# Minibinder variants against dihydrofolate reductase

The target is dihydrofolate reductase from Flammeovirgaceae.

Target sequence: MVISMIAAVSENNIIGQDNKLVWNLPTDTQYYKDTVRNKTIIMGRKTAESPDMFFSKKRNILITRKENYQKENFEVTSGLEEALKLTDDNEEVIITGGGQIYKMGMEVADRLYITRVHTEIEGDTSFPMIDPKIWKVTSERKLEANEKNEYSFSFLIYERI

Starting binder: QSDEEAVRVFPGPAAREAIRGYLRDLTEALRQFEARGLEENPHYQRALGLREALRRKEITNAENATYDYEQVMFKAREELAKQIAAEAEANQ

Backbone model:
């Protein structure tokens, strides 16, 4: 089993504000969809309830401490350990947020799909620090801003050393 | 732009029939939002955006169109169900 996390992150480490994305980057949105479409994905309740959420065609797992919480198209669990026990040993599982779930996932993740958005923005939710002593960039592709993508950004893949 | 014109960019009759169905379903969902005055609702806006992107031939890959349709329609139907339930509650 490979445990991955996926996030778009500003230069000042922001991933959102008021449970919403803080930019519109169609090329990154398509990259996200293509990456998660056929994977088991894990997210917190607030992310699952966001209008910006994309569900997987394979399996969608939700983490909440709320009792008797239900959401169509999701398997509901009480924590990350329970969520990971639902996955097969031979698959990649992708944590898609939010900030609290990323914080828990950073301790166990093998791979990070990071879109580094080359701007600083105001926001209330941050991505956990990516310690360069633990994580190594193994792939980088920069795209310039254009008429559709408001900011330049880099698709980064980090692997745990 | 007509829905029949929009489907011509897709290969084969199965894909065209699927996209035709998506456009029909999106149009009906939009009508239900509009009947309730919900044009500023994010799920209306996403459904409208998808229908127009298909009509403008901005999405030409059938697998991408299907995935986007599923995302948009699931959320739109969920939101409309909440609105209908709220209306029933208010009318008691």

All structures and effects on binding described here are computational predictions, not measurements.

## Contacts with target residues 51–55

The first variant changes R to M at binder position 46, in helix 3. R46 forms a salt bridge with target D52 and a hydrogen bond to the P51 backbone. Computed binding drops sharply, and no reliable complex emerges. Methionine can make neither polar contact, which probably explains the loss.

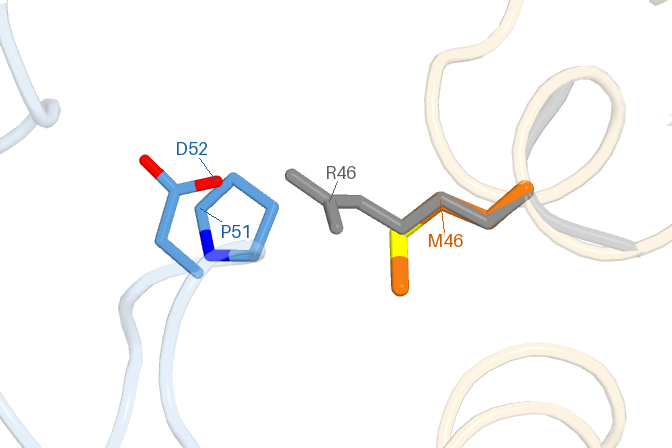
R to M at position 46, overlaid on the earlier pose near P51 and D52, with the old side chain gray, the new one orange and target residues blue. The close-ups each come from a single predicted structure, whose polar contacts are dashed; the text goes by what most predictions agree on, which may be fewer bonds.

Next is Q to N at position 71, in helix 4, where Q71 lies against target F54 and F55 and hydrogen-bonds to the F55 backbone. The variant ranks higher and becomes the best design so far. N71 makes the same contacts, so they do not explain the gain; the shorter amide may simply fit better.

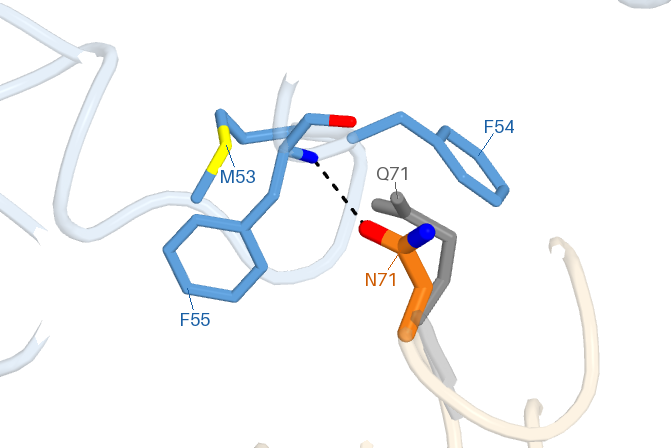
Q to N at position 71, beside target M53, F54 and F55.

## The middle of helix 4 and its neighbors

One variant combines R to V at position 46, Y to V at 67 and F to L at 74. R46 pairs with target D52, while binder F74 touches target F55, E72 and N73. Y67 rests against target K33, R37, F54 and K57 and hydrogen-bonds to the F55 backbone. The modelled interface deteriorates severely, leaving the binder's placement uncertain. Losing a charge and two aromatic rings is a plausible cause, though their shares cannot be separated.

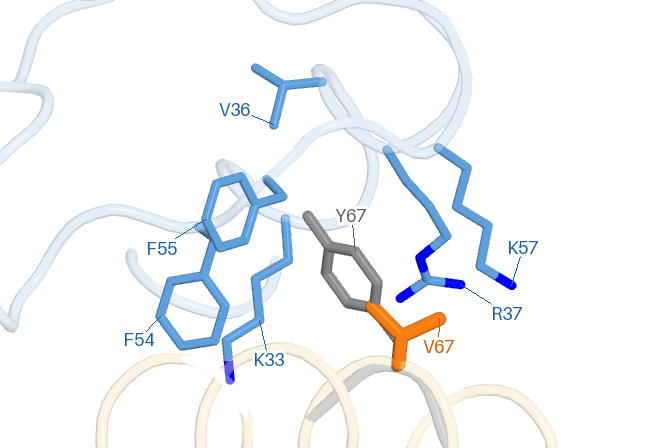
Y to V at position 67, overlaid on the earlier pose near target K33, R37, F54, F55 and K57.

Changing N to D at position 71 puts a charge on the residue that contacts target F54 and F55. This is predicted to be harmless but brings no gain, so N71 stays. D71 retains the F54 contact and the backbone hydrogen bond, though not the packing against F55. A short polar side chain seems to suffice here.

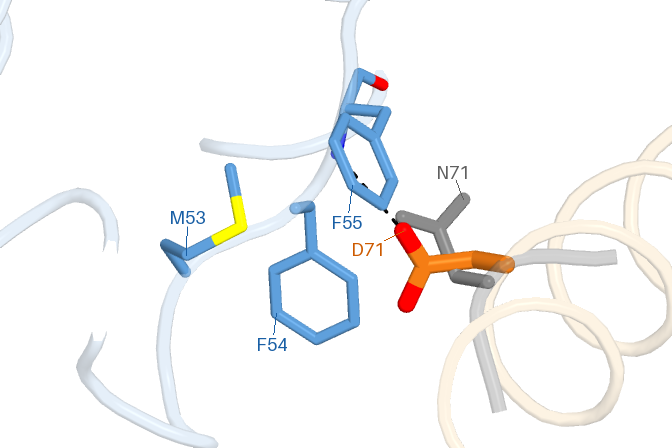
N to D at position 71, beside target M53, F54 and F55.

Another variant has R to Q at position 46, N to G at 64 and F to L at 74. The old residues contact, respectively, target D52, R37 and the F55/E72/N73 patch. It ranks lower. Q46 hydrogen-bonds to the P51 backbone but forms no salt bridge, G64 makes no lasting contact, and L74 reaches only F55. Any of these losses could contribute.

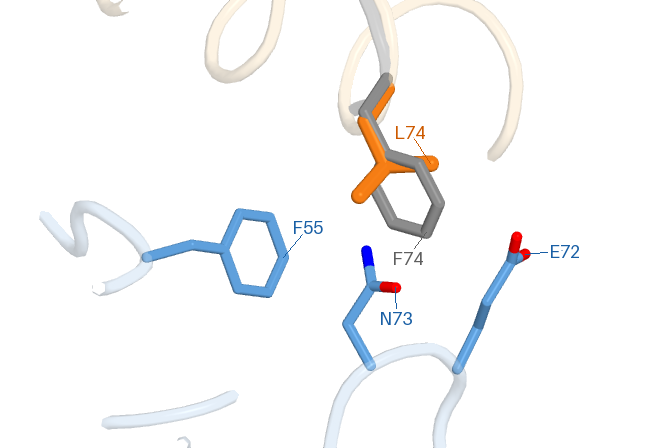
F to L at position 74, near target F55, E72 and N73.

D to E at position 68 is tested with N to G at 71 and F to Y at 74. D68 forms a salt bridge with target K33, and the other two residues flank target F55. Computed binding goes down steeply, with no dependable placement. Glycine removes the hydrogen-bonding side chain and may weaken the helix, but its effect is not isolated.

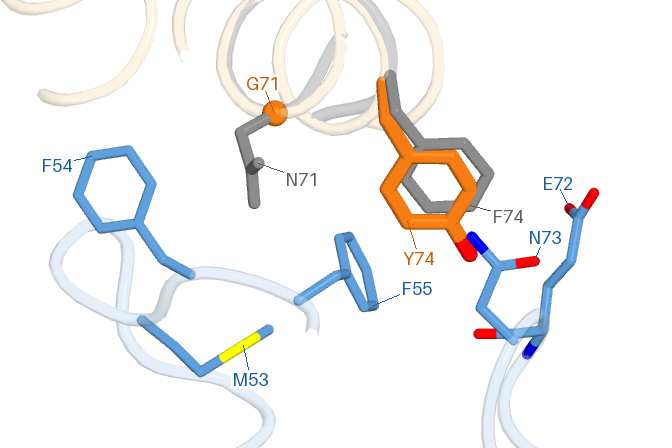
F to Y at position 74 and N to G at 71, overlaid on the earlier pose near target M53, F54, F55, E72 and N73.

The next changes are Y to E at position 67, D to E at 68 and N to V at 71. Y67 and N71 hydrogen-bond to the target's F55 backbone, and D68 pairs with K33. The set is predicted to impair binding greatly, and the binding mode is unresolved. Removing both hydrogen-bond donors and the tyrosine ring may leave this target loop poorly held.

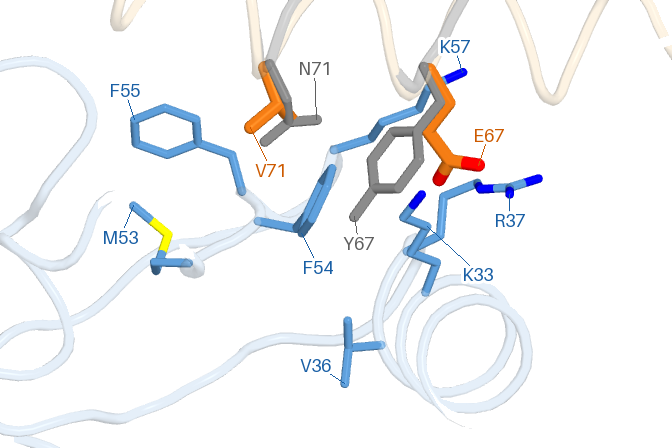
Y to E at position 67 and N to V at 71, overlaid on the earlier pose near target K33, R37, F54, F55 and K57.

A further variant carries N to S at position 71, K to R at 75 and E to D at 78. N71 hydrogen-bonds to the target backbone at F55, and K75 does so at P51 and M53; E78 pairs with target K71. It ranks far lower and yields no trustworthy complex. The changes are chemically conservative, which suggests that side-chain length and shape matter somewhere in this group.

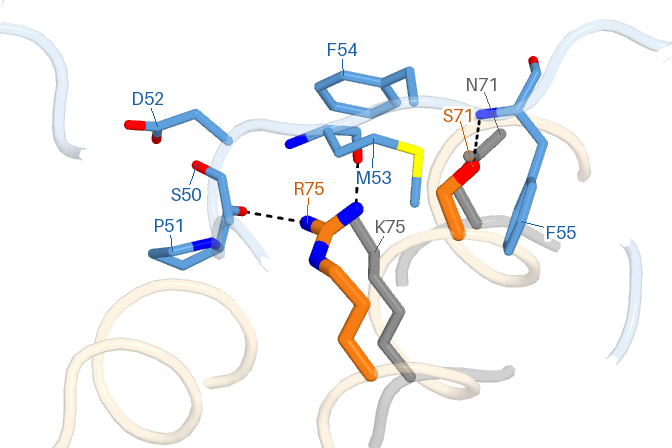
K to R at position 75 and N to S at 71, near target residues S50 to F55.

## The flanks of the interface

R to K at position 46 comes with N to E at 64. R46 pairs with target D52, and N64 hydrogen-bonds to target R37. Computed binding goes up, and both changes are kept. K46 preserves the salt bridge and lies against P51 and D52. E64 forms salt bridges with target K33 and R37 and a hydrogen bond to Q30. These may outweigh its closeness to the like-charged D34, although either change could drive the gain.

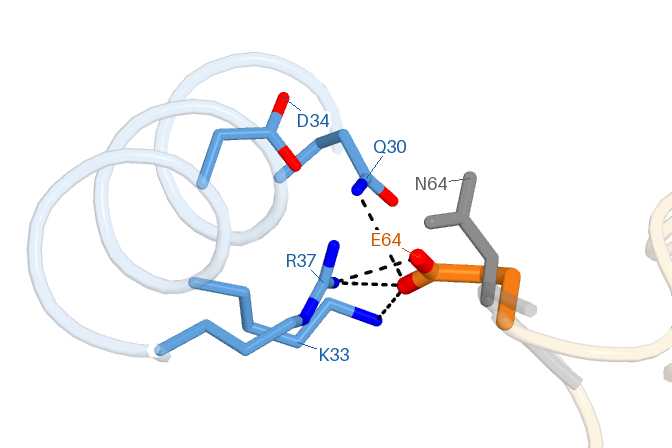
N to E at position 64, near target Q30, K33, D34 and R37.

The next variant has P to D at position 42, H to F at 43 and F to Y at 74. P42 and H43 touch target P51, while binder F74 touches target F55, E72 and N73. The modelled interface improves, and all three carry forward. D42 adds a salt bridge with target K20, F43 covers S50 and P51, and Y74 hydrogen-bonds to the E72 backbone. Each could help. Y74 is evidently tolerated, so its earlier poor showing more likely reflects the accompanying changes at 68 and 71.

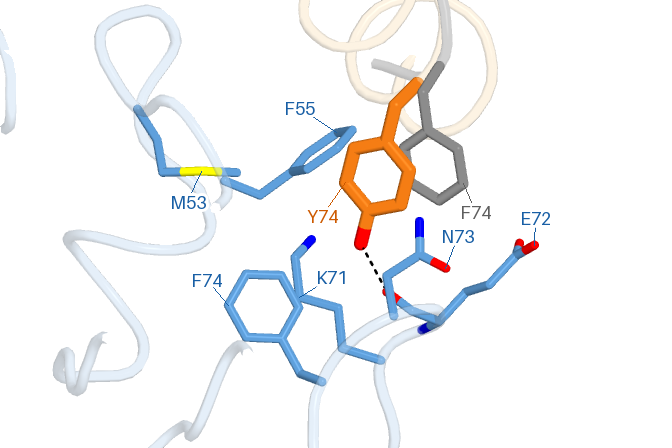
F to Y at position 74, near target M53, F55, K71, E72, N73 and F74.

K to R at position 46 is combined with Y to A at 67 and K to I at 75. K46 pairs with target D52, Y67 spans K33, R37, F54, F55 and K57, and K75 hydrogen-bonds to the P51 and M53 backbone. The combination is predicted to be very harmful, with no well-defined complex. Because R46 served in earlier designs, the losses at 67 and 75 are the likelier causes.

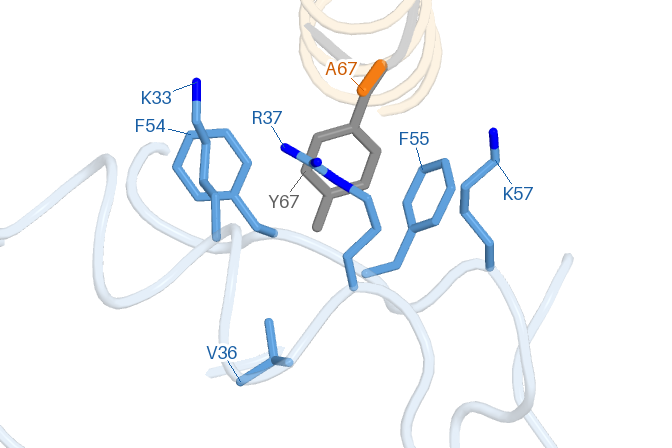
Y to A at position 67, overlaid on the earlier pose near target K33, R37, F54, F55 and K57.

## The periphery

This variant changes P to E at position 11, L to A at 50 and E to G at 78. Binder P11, in a loop, and L50, in helix 3, have no persistent target contact; E78 pairs with target K71. It ranks higher and becomes the best design so far. None of the new residues holds a target contact, so that salt bridge appears dispensable. Y74 now touches target M53, but the contacts give no clear explanation for the gain.

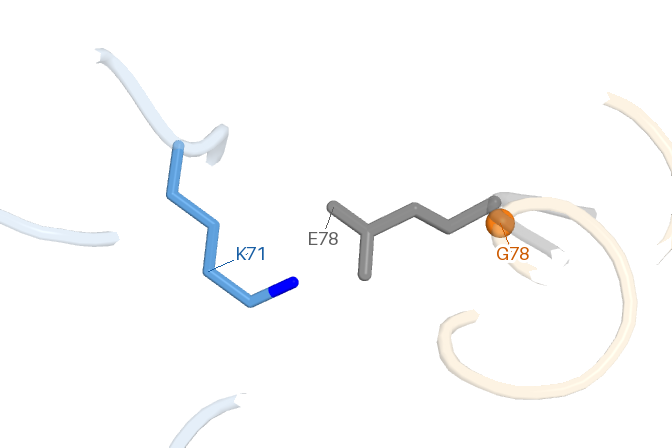
E to G at position 78, near target K71.

## Contacts around target P51 and F55

K to M at position 75 replaces the lysine that lies against target P51 and M53 and hydrogen-bonds to their backbone. Computed binding goes down. M75 touches only target E49. Methionine has similar reach but no amino group, so the backbone hydrogen bonds are probably what makes lysine valuable.

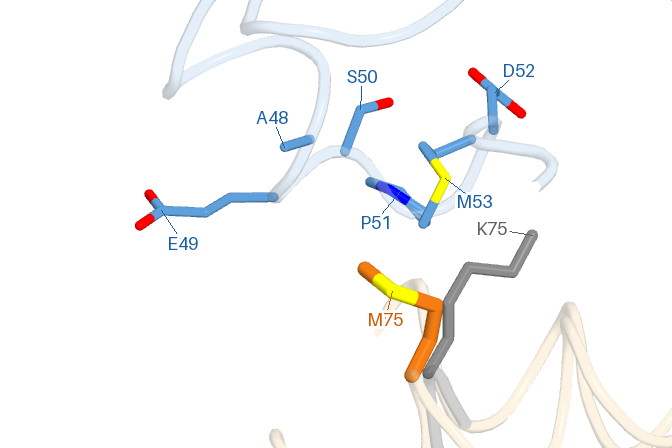
K to M at position 75, near target residues A48 to M53.

K to M at position 75 is then joined by D to E at 42 and Y to R at 74. Besides the K75 contacts, this involves the pairing of D42 with target K20 and the fit of Y74 against M53, F55 and target residues 71–74. The variant ranks far lower, with no credible placement. The drop exceeds that for M75 alone, implicating the other changes, perhaps chiefly the lost aromatic ring.

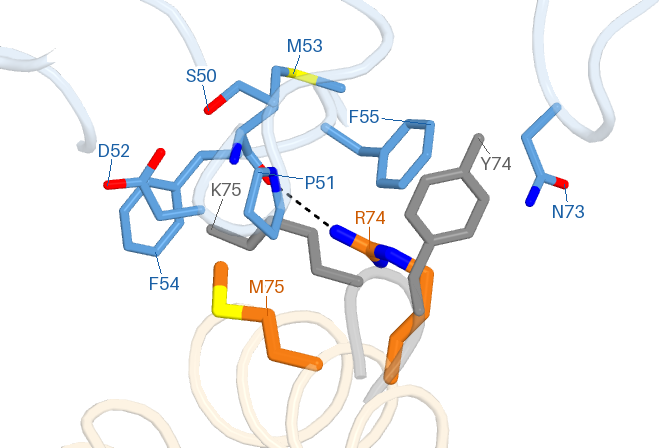
Y to R at position 74 and K to M at 75, near target residues S50 to F55 and N73.

Another variant has E to D at position 64, E to H at 70 and N to L at 71. E64 engages target Q30, K33 and R37, E70 only grazes F55, and N71 hydrogen-bonds to the F55 backbone. These changes are predicted to impair binding. The shorter D64 keeps R37 but loses Q30 and K33, and remains near D34. H70 stays marginal, while L71 touches M53, F54 and F55 without a hydrogen bond. The added packing apparently fails to offset the lost polar contacts.

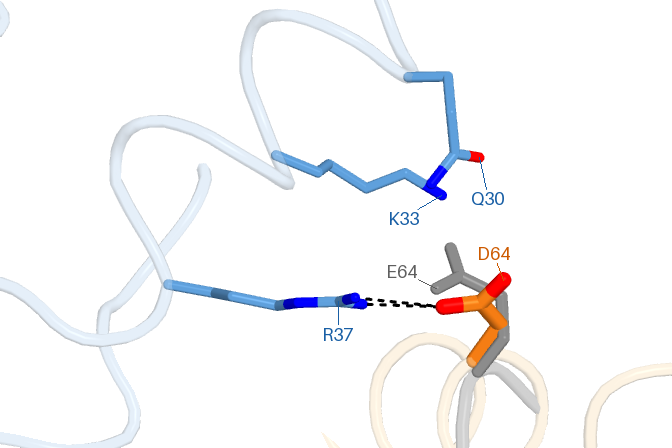
E to D at position 64, near target Q30, K33 and R37.

D to L at position 42 is paired with F to V at 43. D42 forms a salt bridge with target K20, and F43 covers S50 and P51. The modelled interface deteriorates. L42 still touches K20 and P51 but has no charge, V43 scarcely reaches P51, and binder K75 loses its packing against M53. Both the charge and the ring may matter.

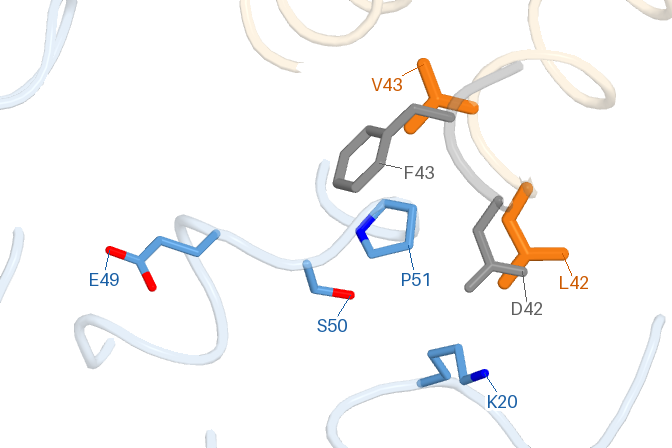
D to L at position 42 and F to V at 43, near target K20, E49, S50 and P51.

## The whole interface

The best design overall is the variant that introduced E11, A50 and G78, and it also carries D42, F43, K46, E64, N71 and Y74. It ranks far higher than the start, and its interface is predicted with confidence.

Final binder: QSDEEAVRVFEGPAAREAIRGYLRDLTEALRQFEARGLEENDFYQKALGAREALRRKEITNAEEATYDYENVMYKARGELAKQIAAEAEANQ

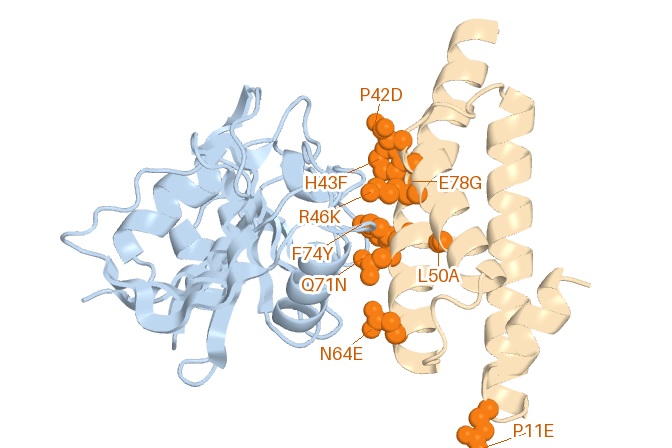
The final complex, with the target pale blue, the binder pale orange and side chains that differ from the start as orange spheres.

The predictions favor a binder that grips the target's 51–55 loop through its backbone and the surrounding side chains. Single changes give the firmest evidence: a positive residue at binder position 46 facing D52, a short polar residue (N or D) at 71 facing the F55 backbone, and lysine at 75 facing the backbone of P51 and M53.

Combined changes lend more tentative support to aromatic rings at 43, 67 and 74, with the tyrosines at 67 and 74 also hydrogen-bonding to the target backbone. They likewise favor acids opposite the target's basic residues: D42 for K20, the long E64 for K33 and R37, and D68 for K33. The salt bridge from position 78 appears unnecessary. In these predictions, the moves to avoid are placing hydrophobic residues at the polar anchors 46, 71 and 75, and giving up the aromatic rings.